Q: The target is a DUF7302 family protein from Alcaligenaceae.

Its sequence is: MQIKTLWGFEDDSRKLGTDESRVRAGVTFTDVDPKYGHELISKGLAEEVKEAPKAAPKTTKPAAPTETK

The starting antibody Fv, numbered sequentially along each chain, is: VH: QVQLKESGPGLVAPSQSLSITCTVSGFSLKYAIISWIRQPPGKGLEWLGVIEITGDAYYNSAFLSRLSISKDNSKSQVFLKMNSLQTDDTAIYYCVRLDKLKLDVWGAGTTVTVSS VL: DVLMTQTPLSLPVSLGDQASISCRSSQSLLTSSGDNRLEWYLQKPGQSPQLLIYKASNRFSGVPDRFSGSGSGTDFTLKINRVEAEDLGLYYCFQILDYLGTFGGGTKLEIK

Structure prediction before any mutation:
Amino acid sequence: MQIKTLWGFEDDSRKLGTDESRVRAGVTFTDVDPKYGHELISKGLAEEVKEAPKAAPKTTKPAAPTETK
Amino acid sequence: QVQLKESGPGLVAPSQSLSITCTVSGFSLKYAIISWIRQPPGKGLEWLGVIEITGDAYYNSAFLSRLSISKDNSKSQVFLKMNSLQTDDTAIYYCVRLDKLKLDVWGAGTTVTVSS
Amino acid sequence: DVLMTQTPLSLPVSLGDQASISCRSSQSLLTSSGDNRLEWYLQKPGQSPQLLIYKASNRFSGVPDRFSGSGSGTDFTLKINRVEAEDLGLYYCFQILDYLGTFGGGTKLEIK
Repeated sequence: MQIKTLWGFEDDSRKLGTDESRVRAGVTFTDVDPKYGHELISKGLAEEVKEAPKAAPKTTKPAAPTETK
Repeated sequence: QVQLKESGPGLVAPSQSLSITCTVSGFSLKYAIISWIRQPPGKGLEWLGVIEITGDAYYNSAFLSRLSISKDNSKSQVFLKMNSLQTDDTAIYYCVRLDKLKLDVWGAGTTVTVSS
Repeated sequence: DVLMTQTPLSLPVSLGDQASISCRSSQSLLTSSGDNRLEWYLQKPGQSPQLLIYKASNRFSGVPDRFSGSGSGTDFTLKINRVEAEDLGLYYCFQILDYLGTFGGGTKLEIK
């Protein structure tokens, strides 16, 4: 499954396939194990990315968080 | 059982800095997301910012230059610091838990009055 | 920034009336997961705010079924069926789509 992270967290299990345990907010991961992906969603740490039928798509890129200190 | 308690200075002079401590109990701050919200007298709720699990903070753009949020997981405390106070910074200040994308538990709030 | 516009600012009612509060966002709150990320809060006089509705239409635990939320995308409505005295206070819609939260301006539900 495909997910987008909503918050930063420590992925100590390394199940997202990154070199580091720290996961940043606003990052899209593909080919995520559905069991793990749904666990993160249930905790409010991620959302599922689905292709949904909508009005004609606009060419906009979701902005990364810009108000970090 | 789950509680957040704000402790602030009460009265502060203009141009001074505000420091508020939020002490949490009944849950682990290490795995929590905490938001700060204020309410000026007779006005609506104003979202100030949030500190996430990793300790990174995100701020309302109107406050970005003078607002700082930090935490100490070992003390179960979240800190709000706001510089250059003016009289329109008079408000009730709340710390609030964001759990599963919901503002589910609110502190009782602490009143801060900015006056000479 | 996501702007949240609430109407009306003041809603005078008689007890037992139906009340309806509107919230509009400057951007769609419908996520790629199919959820509308819109919440409703009530602040009773002298109290901290409390959650009523999350994901636009789900009642939070302990919230009476006379409260219902509806809407999708940019347009949302909170309805109160048969207003009771304990329902009086300030109502807010809220979003936190991308770490940066925004409240609506508020609606005061009060007796005529």

All structures and binding outcomes here are computed, and none has been measured.

Is the variant combining VH T54I with VL S32I/D98N worth pursuing for binding?

A: Yes, it is predicted to bind better. The starting design has no reliable placement on the target, but this one does. VH I54, in CDR-H2, rests against the target's G8, F9, E10 and R22, while VL I32, in CDR-L1, meets K4, E47 and V49. VL N98, in CDR-L3, makes no lasting contact. Replacing small hydroxyl side chains with isoleucine plausibly buries more nonpolar surface, though no single mutation can take the credit. All three carry forward.

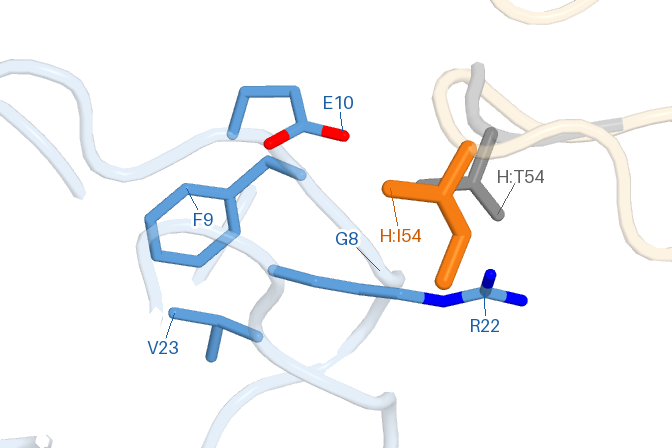
VH T54I beside target G8, F9, E10, R22 and V23, with the old side chain gray, the new one orange and target residues blue. Each close-up shows one of several predicted models, with close polar atoms joined by dashes; the text follows the consensus of the predictions, so the two can differ.

Q: How does binding shift, if at all, with VL I96T?

A: The prediction shifts downward. VL I96, in CDR-L3, lies against the target's W7, a contact that the smaller, more polar threonine loses. VH Y58 also leaves W7, and VH Y31 loses a hydrogen bond to target D12. VL R37 gains contact with target L6 and a salt bridge to E47, apparently too little to compensate.

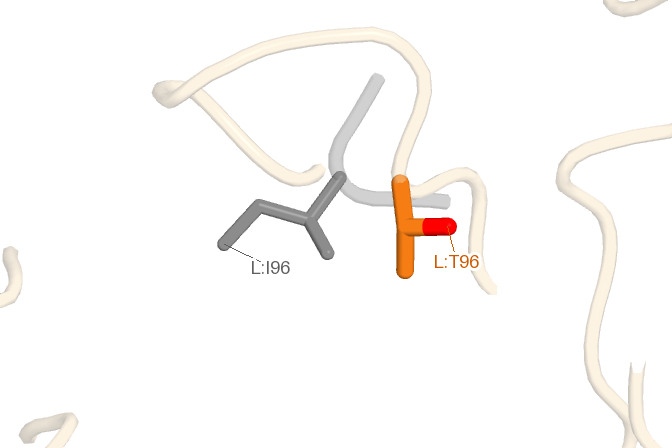
VL I96T, with the old binder laid onto the new pose and no target residue close enough to draw.

Q: How should VH I33Q/L101Y with VL I32V rank against the best design so far?

A: Below it in predicted binding, with no dependable pose. Three nonpolar contacts change at once: VH I33 in CDR-H1 against target W7, VH L101 in CDR-H3 against L6 and G44, and VL I32 against K4, E47 and V49. Added polarity, added bulk or shorter reach could each be responsible.

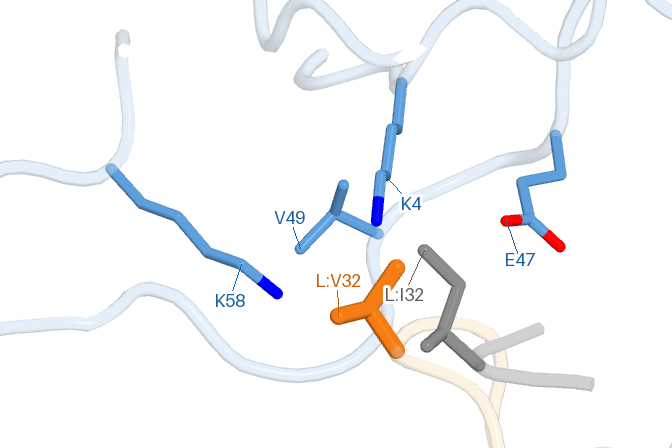
VL I32V with target K4, E47, V49 and K58.

Q: Is VH D56E/Y59I/L101I worth pursuing?

A: No, it is expected to bind worse. VH D56, in CDR-H2, forms salt bridges with target R22 and R24, whereas the longer glutamate keeps only R24. VH I101 retains target G44 but loses L6. VH position 59 has no consistent contact either way, and VH E52 gains packing on target G8. Either lost contact could explain the decline.

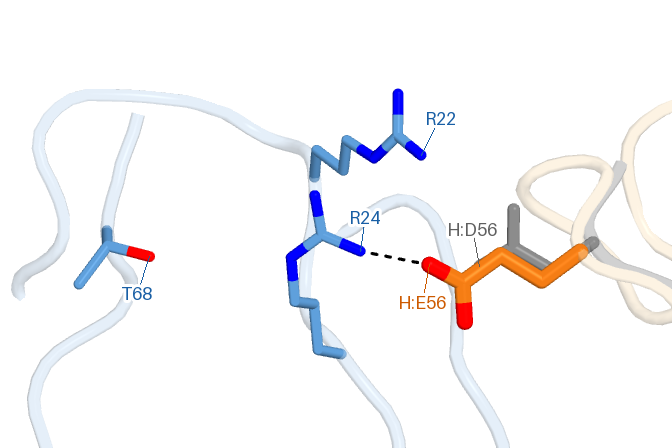
VH D56E with target R22, R24 and T68.

Q: Which way does binding move, if at all, with VH V50S?

A: Downward in the prediction, and the pose becomes uncertain. VH V50, in CDR-H2, is another side chain touching target W7. Serine is smaller and polar, so it probably leaves the indole ring less well covered.

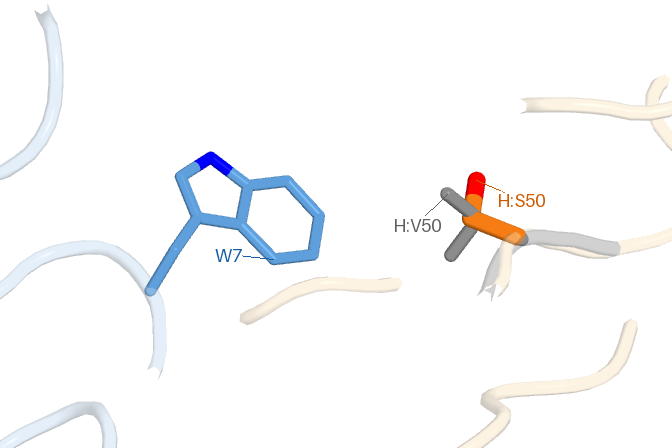
VH V50S with target W7.

Q: Where does VH K100W stand against the best design so far?

A: Far below it in predicted binding. VH K100, in CDR-H3, packs against target K43, and with tryptophan the model finds no convincing pose. A slender, flexible lysine can lie along another residue while keeping its charge in water, which a broad, rigid ring may be unable to imitate.

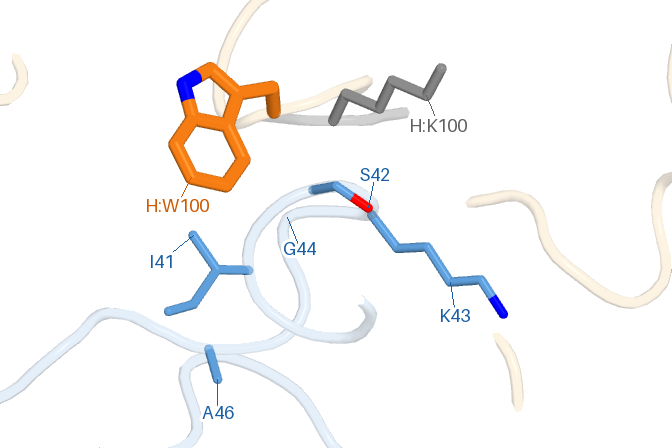
VH K100W with target I41, S42, K43, G44 and A46.

Q: Is VH E52D/I54E/A57T worth pursuing for binding?

A: No, its predicted binding is far worse, with no settled pose. In CDR-H2, VH E52 hydrogen-bonds to the backbone of target G8, and aspartate may be too short to reach. VH I54E puts a charge where isoleucine covers target G8, F9, E10 and R22. VH A57 has no steady contact to lose. The first two are the likelier causes, but their effects cannot be separated.

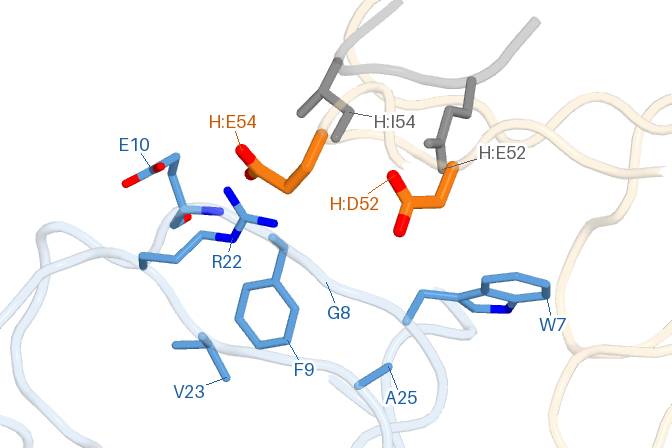
VH I54E and E52D with target W7, G8, F9, E10, R22, V23 and A25.

Q: Does VH G55A shift binding?

A: It shifts upward in the prediction. Neither glycine nor alanine at this CDR-H2 position keeps in touch with the target, so contacts do not explain the gain. Alanine might steady the loop between VH I54 and D56 by restricting its backbone. The mutation joins the best design so far.

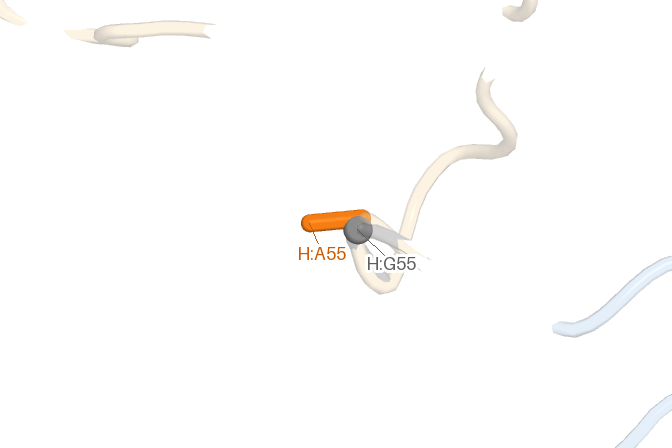
VH G55A, with no target residue close enough to draw.

Q: How should VH E52L rank against the best design so far?

A: Far below it for modelled binding, without a reliable pose. VH E52 both leans on target W7 and hydrogen-bonds to the G8 backbone. Leucine offers nonpolar surface but cannot accept a hydrogen bond, which suggests that the glutamate's polar tip matters.

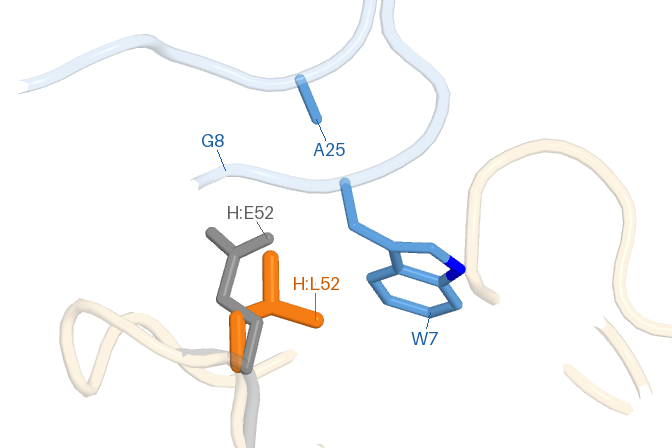
VH E52L, laid onto the earlier design's pose, with target W7, G8 and A25.

Q: Is VL Y99Q worth pursuing?

A: Yes, it is predicted to bind far better. VL Y99, in CDR-L3, sits against target W7 and A25. Glutamine keeps both contacts and adds a hydrogen bond to the backbone of target L6. Its flexible side chain seems to place an amide where the tyrosine ring supplies only packing. This mutation carries forward.

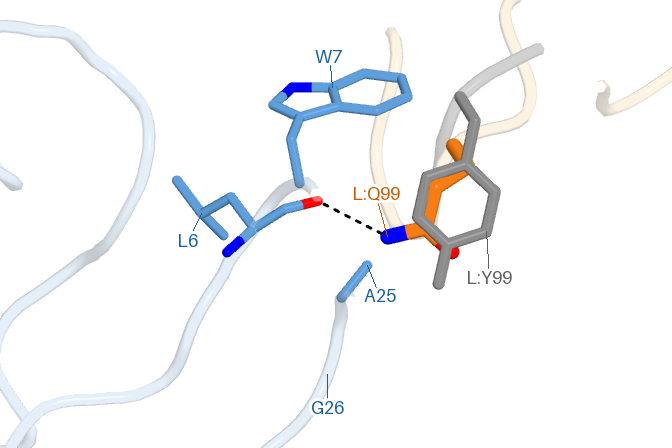
VL Y99Q with target L6, W7, A25 and G26.

Q: How does binding shift, if at all, with VL I96L?

A: Predicted binding stays about the same. Leucine touches target W7 just as isoleucine does. Given the decline with threonine, this position appears to need a sizeable nonpolar side chain more than a particular branching pattern. VL I96 stays.

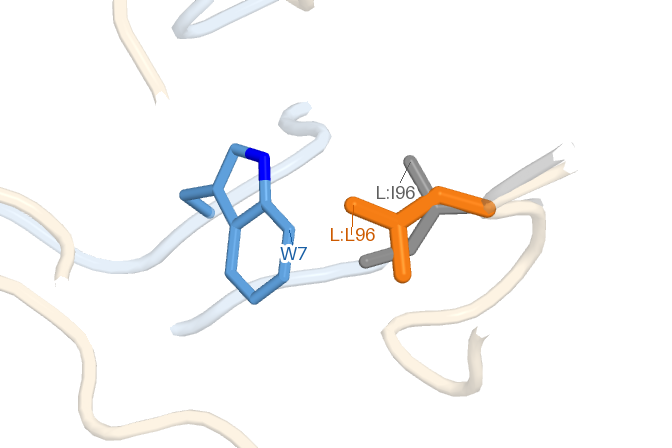
VL I96L with target W7.

Q: Where does VH L101W rank against the best design so far?

A: Below it in predicted binding. Leucine spans target L6 and G44, while tryptophan keeps only L6, and VH Y58 also loses its contact with target W7. The larger ring probably fits this spot poorly and disturbs packing elsewhere.

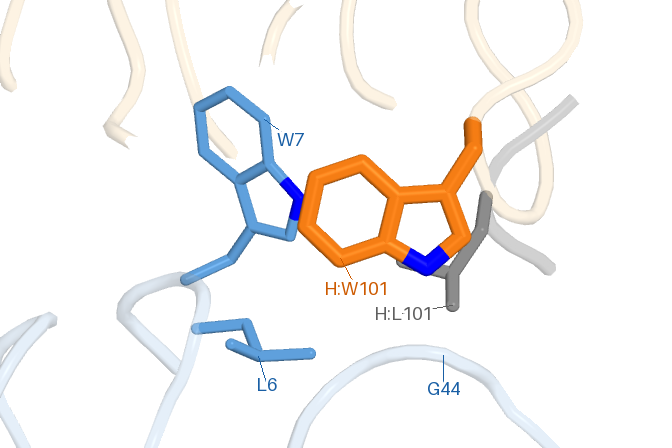
VH L101W with target L6, W7 and G44.

Q: Is VL I32L worth pursuing for binding?

A: Not for binding, which is predicted to be about unchanged. Leucine keeps the contact with target V49 and the backbone-to-backbone hydrogen bond with K50, but gives up K4 and E47. Next door, VL S33 trades its hydrogen bond to target E47 for one between its backbone and that of E48. The loop seems to find a comparable arrangement, and VL I32 stays.

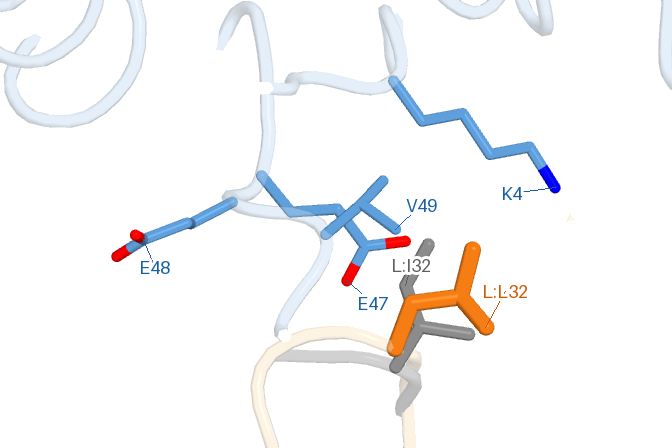
VL I32L with target K4, E47, E48 and V49.

Q: Which way does binding move, if at all, with VH I33V and VL T31I/Q99Y?

A: Sharply downward in the prediction, leaving no trustworthy pose. VH I33V trims a side chain that touches target W7. VL T31I, in CDR-L1, removes the hydroxyl that hydrogen-bonds to target E47. VL Q99Y takes away the amide that bonds to the target's L6 backbone. That reversal undoes a large gain and probably contributes, while the cost of the other two is unknown.

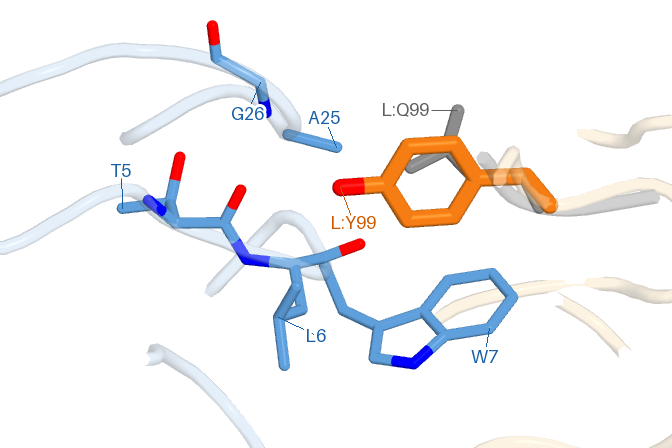
VL Q99Y, laid onto the earlier design's pose, with target T5, L6, W7, A25 and G26.

Q: How should VH A55L/D56G with VL R37K rank against the best design so far?

A: Far below it in computed binding, and the pose moves. Unlike alanine, VH L55 reaches target R22 and R24, but VH G56 loses the R22 salt bridge and only grazes T68. In CDR-L1, VL K37 forms a salt bridge with target E47, where arginine merely brushed L6. VH K100 gains contact with target G44 and a hydrogen bond to the S42 backbone.

Meanwhile, VH I53 leaves target F9, VH L101 leaves G44 and VL I96 leaves W7. The new contacts apparently cannot replace the old ones, though no one mutation can be blamed.

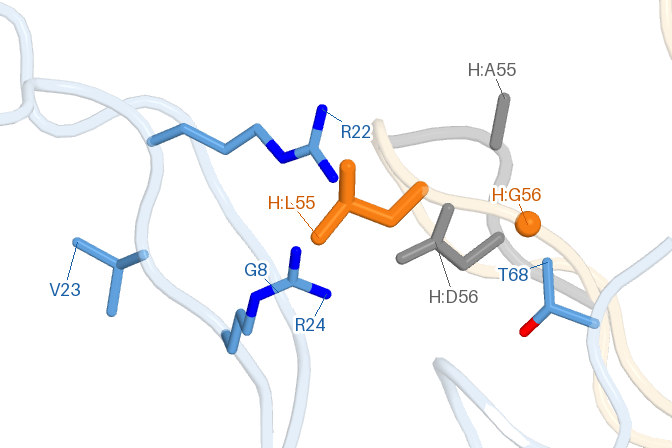
VH A55L and D56G, with the old binder laid onto the new pose, beside target G8, R22, V23, R24 and T68.

Q: Is VH V50I worth pursuing?

A: Not for binding, where the prediction is about level. Isoleucine and valine both rest on target W7. Together with the serine result, this suggests that nonpolar character matters and an extra carbon adds little. VH V50 stays.

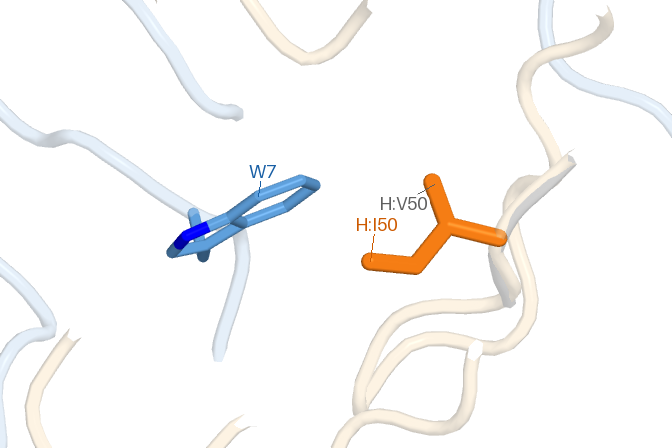
VH V50I, with the old binder laid onto the new pose, beside target W7.

Q: How does binding shift, if at all, with VH L101S and VL S33G/Q99I?

A: Predicted binding falls steeply, and the binder changes position. VH S101 loses target L6 and scarcely reaches G44. VL G33 lacks the hydroxyl that bonded to target E47 and only skims E47 and E48. VL I99 keeps target W7 but loses A25 and the L6 backbone hydrogen bond. VH E52 and Y58 also come off W7, and VL T31 loses its bond to E47. With so much changed, the damage cannot be apportioned.

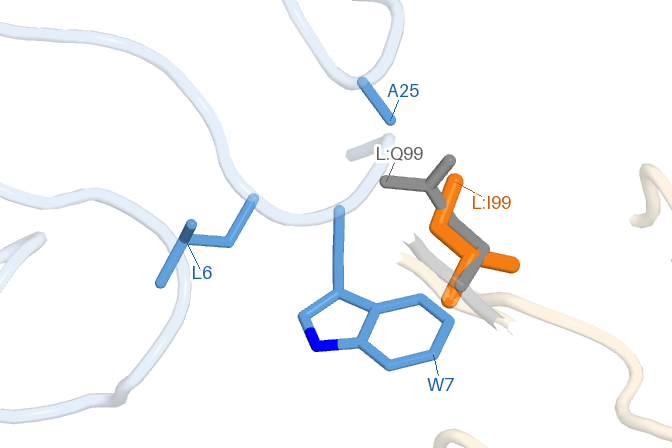
VL Q99I with target L6, W7 and A25.

Q: Where does VH E52Y stand against the best design so far?

A: Far below it in predicted binding, with no clear pose. Tyrosine can form hydrogen bonds, but its bulky ring probably cannot reproduce the way glutamate fits beside target W7 while reaching the G8 backbone. As with leucine, the negative charge is lost too.

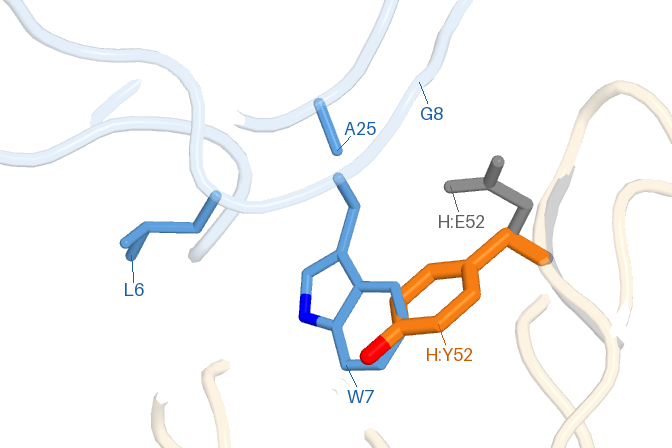
VH E52Y, laid onto the earlier design's pose, with target L6, W7, G8 and A25.

Q: Which design is best overall?

A: The one carrying VH T54I/G55A and VL S32I/D98N/Y99Q. It is predicted to bind far better than the start, with a confidently modelled interface.

Its sequence is: VH: QVQLKESGPGLVAPSQSLSITCTVSGFSLKYAIISWIRQPPGKGLEWLGVIEIIADAYYNSAFLSRLSISKDNSKSQVFLKMNSLQTDDTAIYYCVRLDKLKLDVWGAGTTVTVSS VL: DVLMTQTPLSLPVSLGDQASISCRSSQSLLTISGDNRLEWYLQKPGQSPQLLIYKASNRFSGVPDRFSGSGSGTDFTLKINRVEAEDLGLYYCFQILNQLGTFGGGTKLEIK

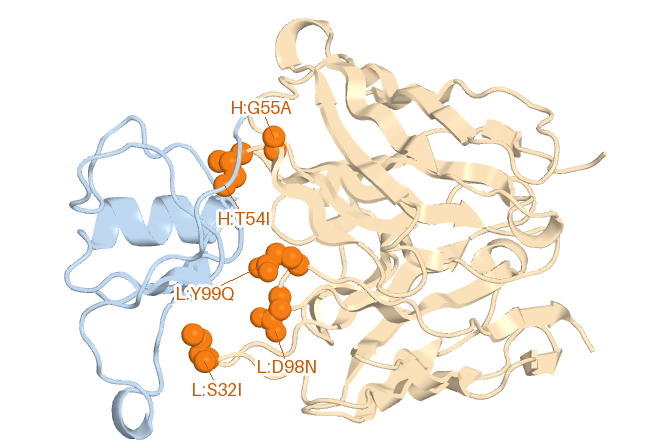
The whole final complex, with the target pale blue, the binder pale orange and side chains that differ from the start as orange spheres.

Q: What does this target want from a binder?

A: The predictions favor enclosing target W7 with VH I33, V50, Y58 and L98 and VL I96. Valine or isoleucine serves at VH 50, and isoleucine or leucine at VL 96. Around that ring, they favor two side chains that hydrogen-bond to the target's backbone: VH E52 to G8 and VL Q99 to L6.

Farther out, the favored design has VH I53 and I54 on target F9, VH D56 paired with R22, VH K100 along K43 and VH L101 across L6 and G44. Alanine beats glycine at VH 55 without touching the target. In CDR-L1, the hydroxyls of VL T31 and S33 engage target E47, while isoleucine or leucine at VL 32 covers V49. Several of these roles rest on modelled contacts or combined mutations alone.

The predictions argue against small polar residues at VH 50 and VL 96, tryptophan at VH 100 or 101, and replacements that give up the backbone hydrogen bonds of VH E52 or VL Q99.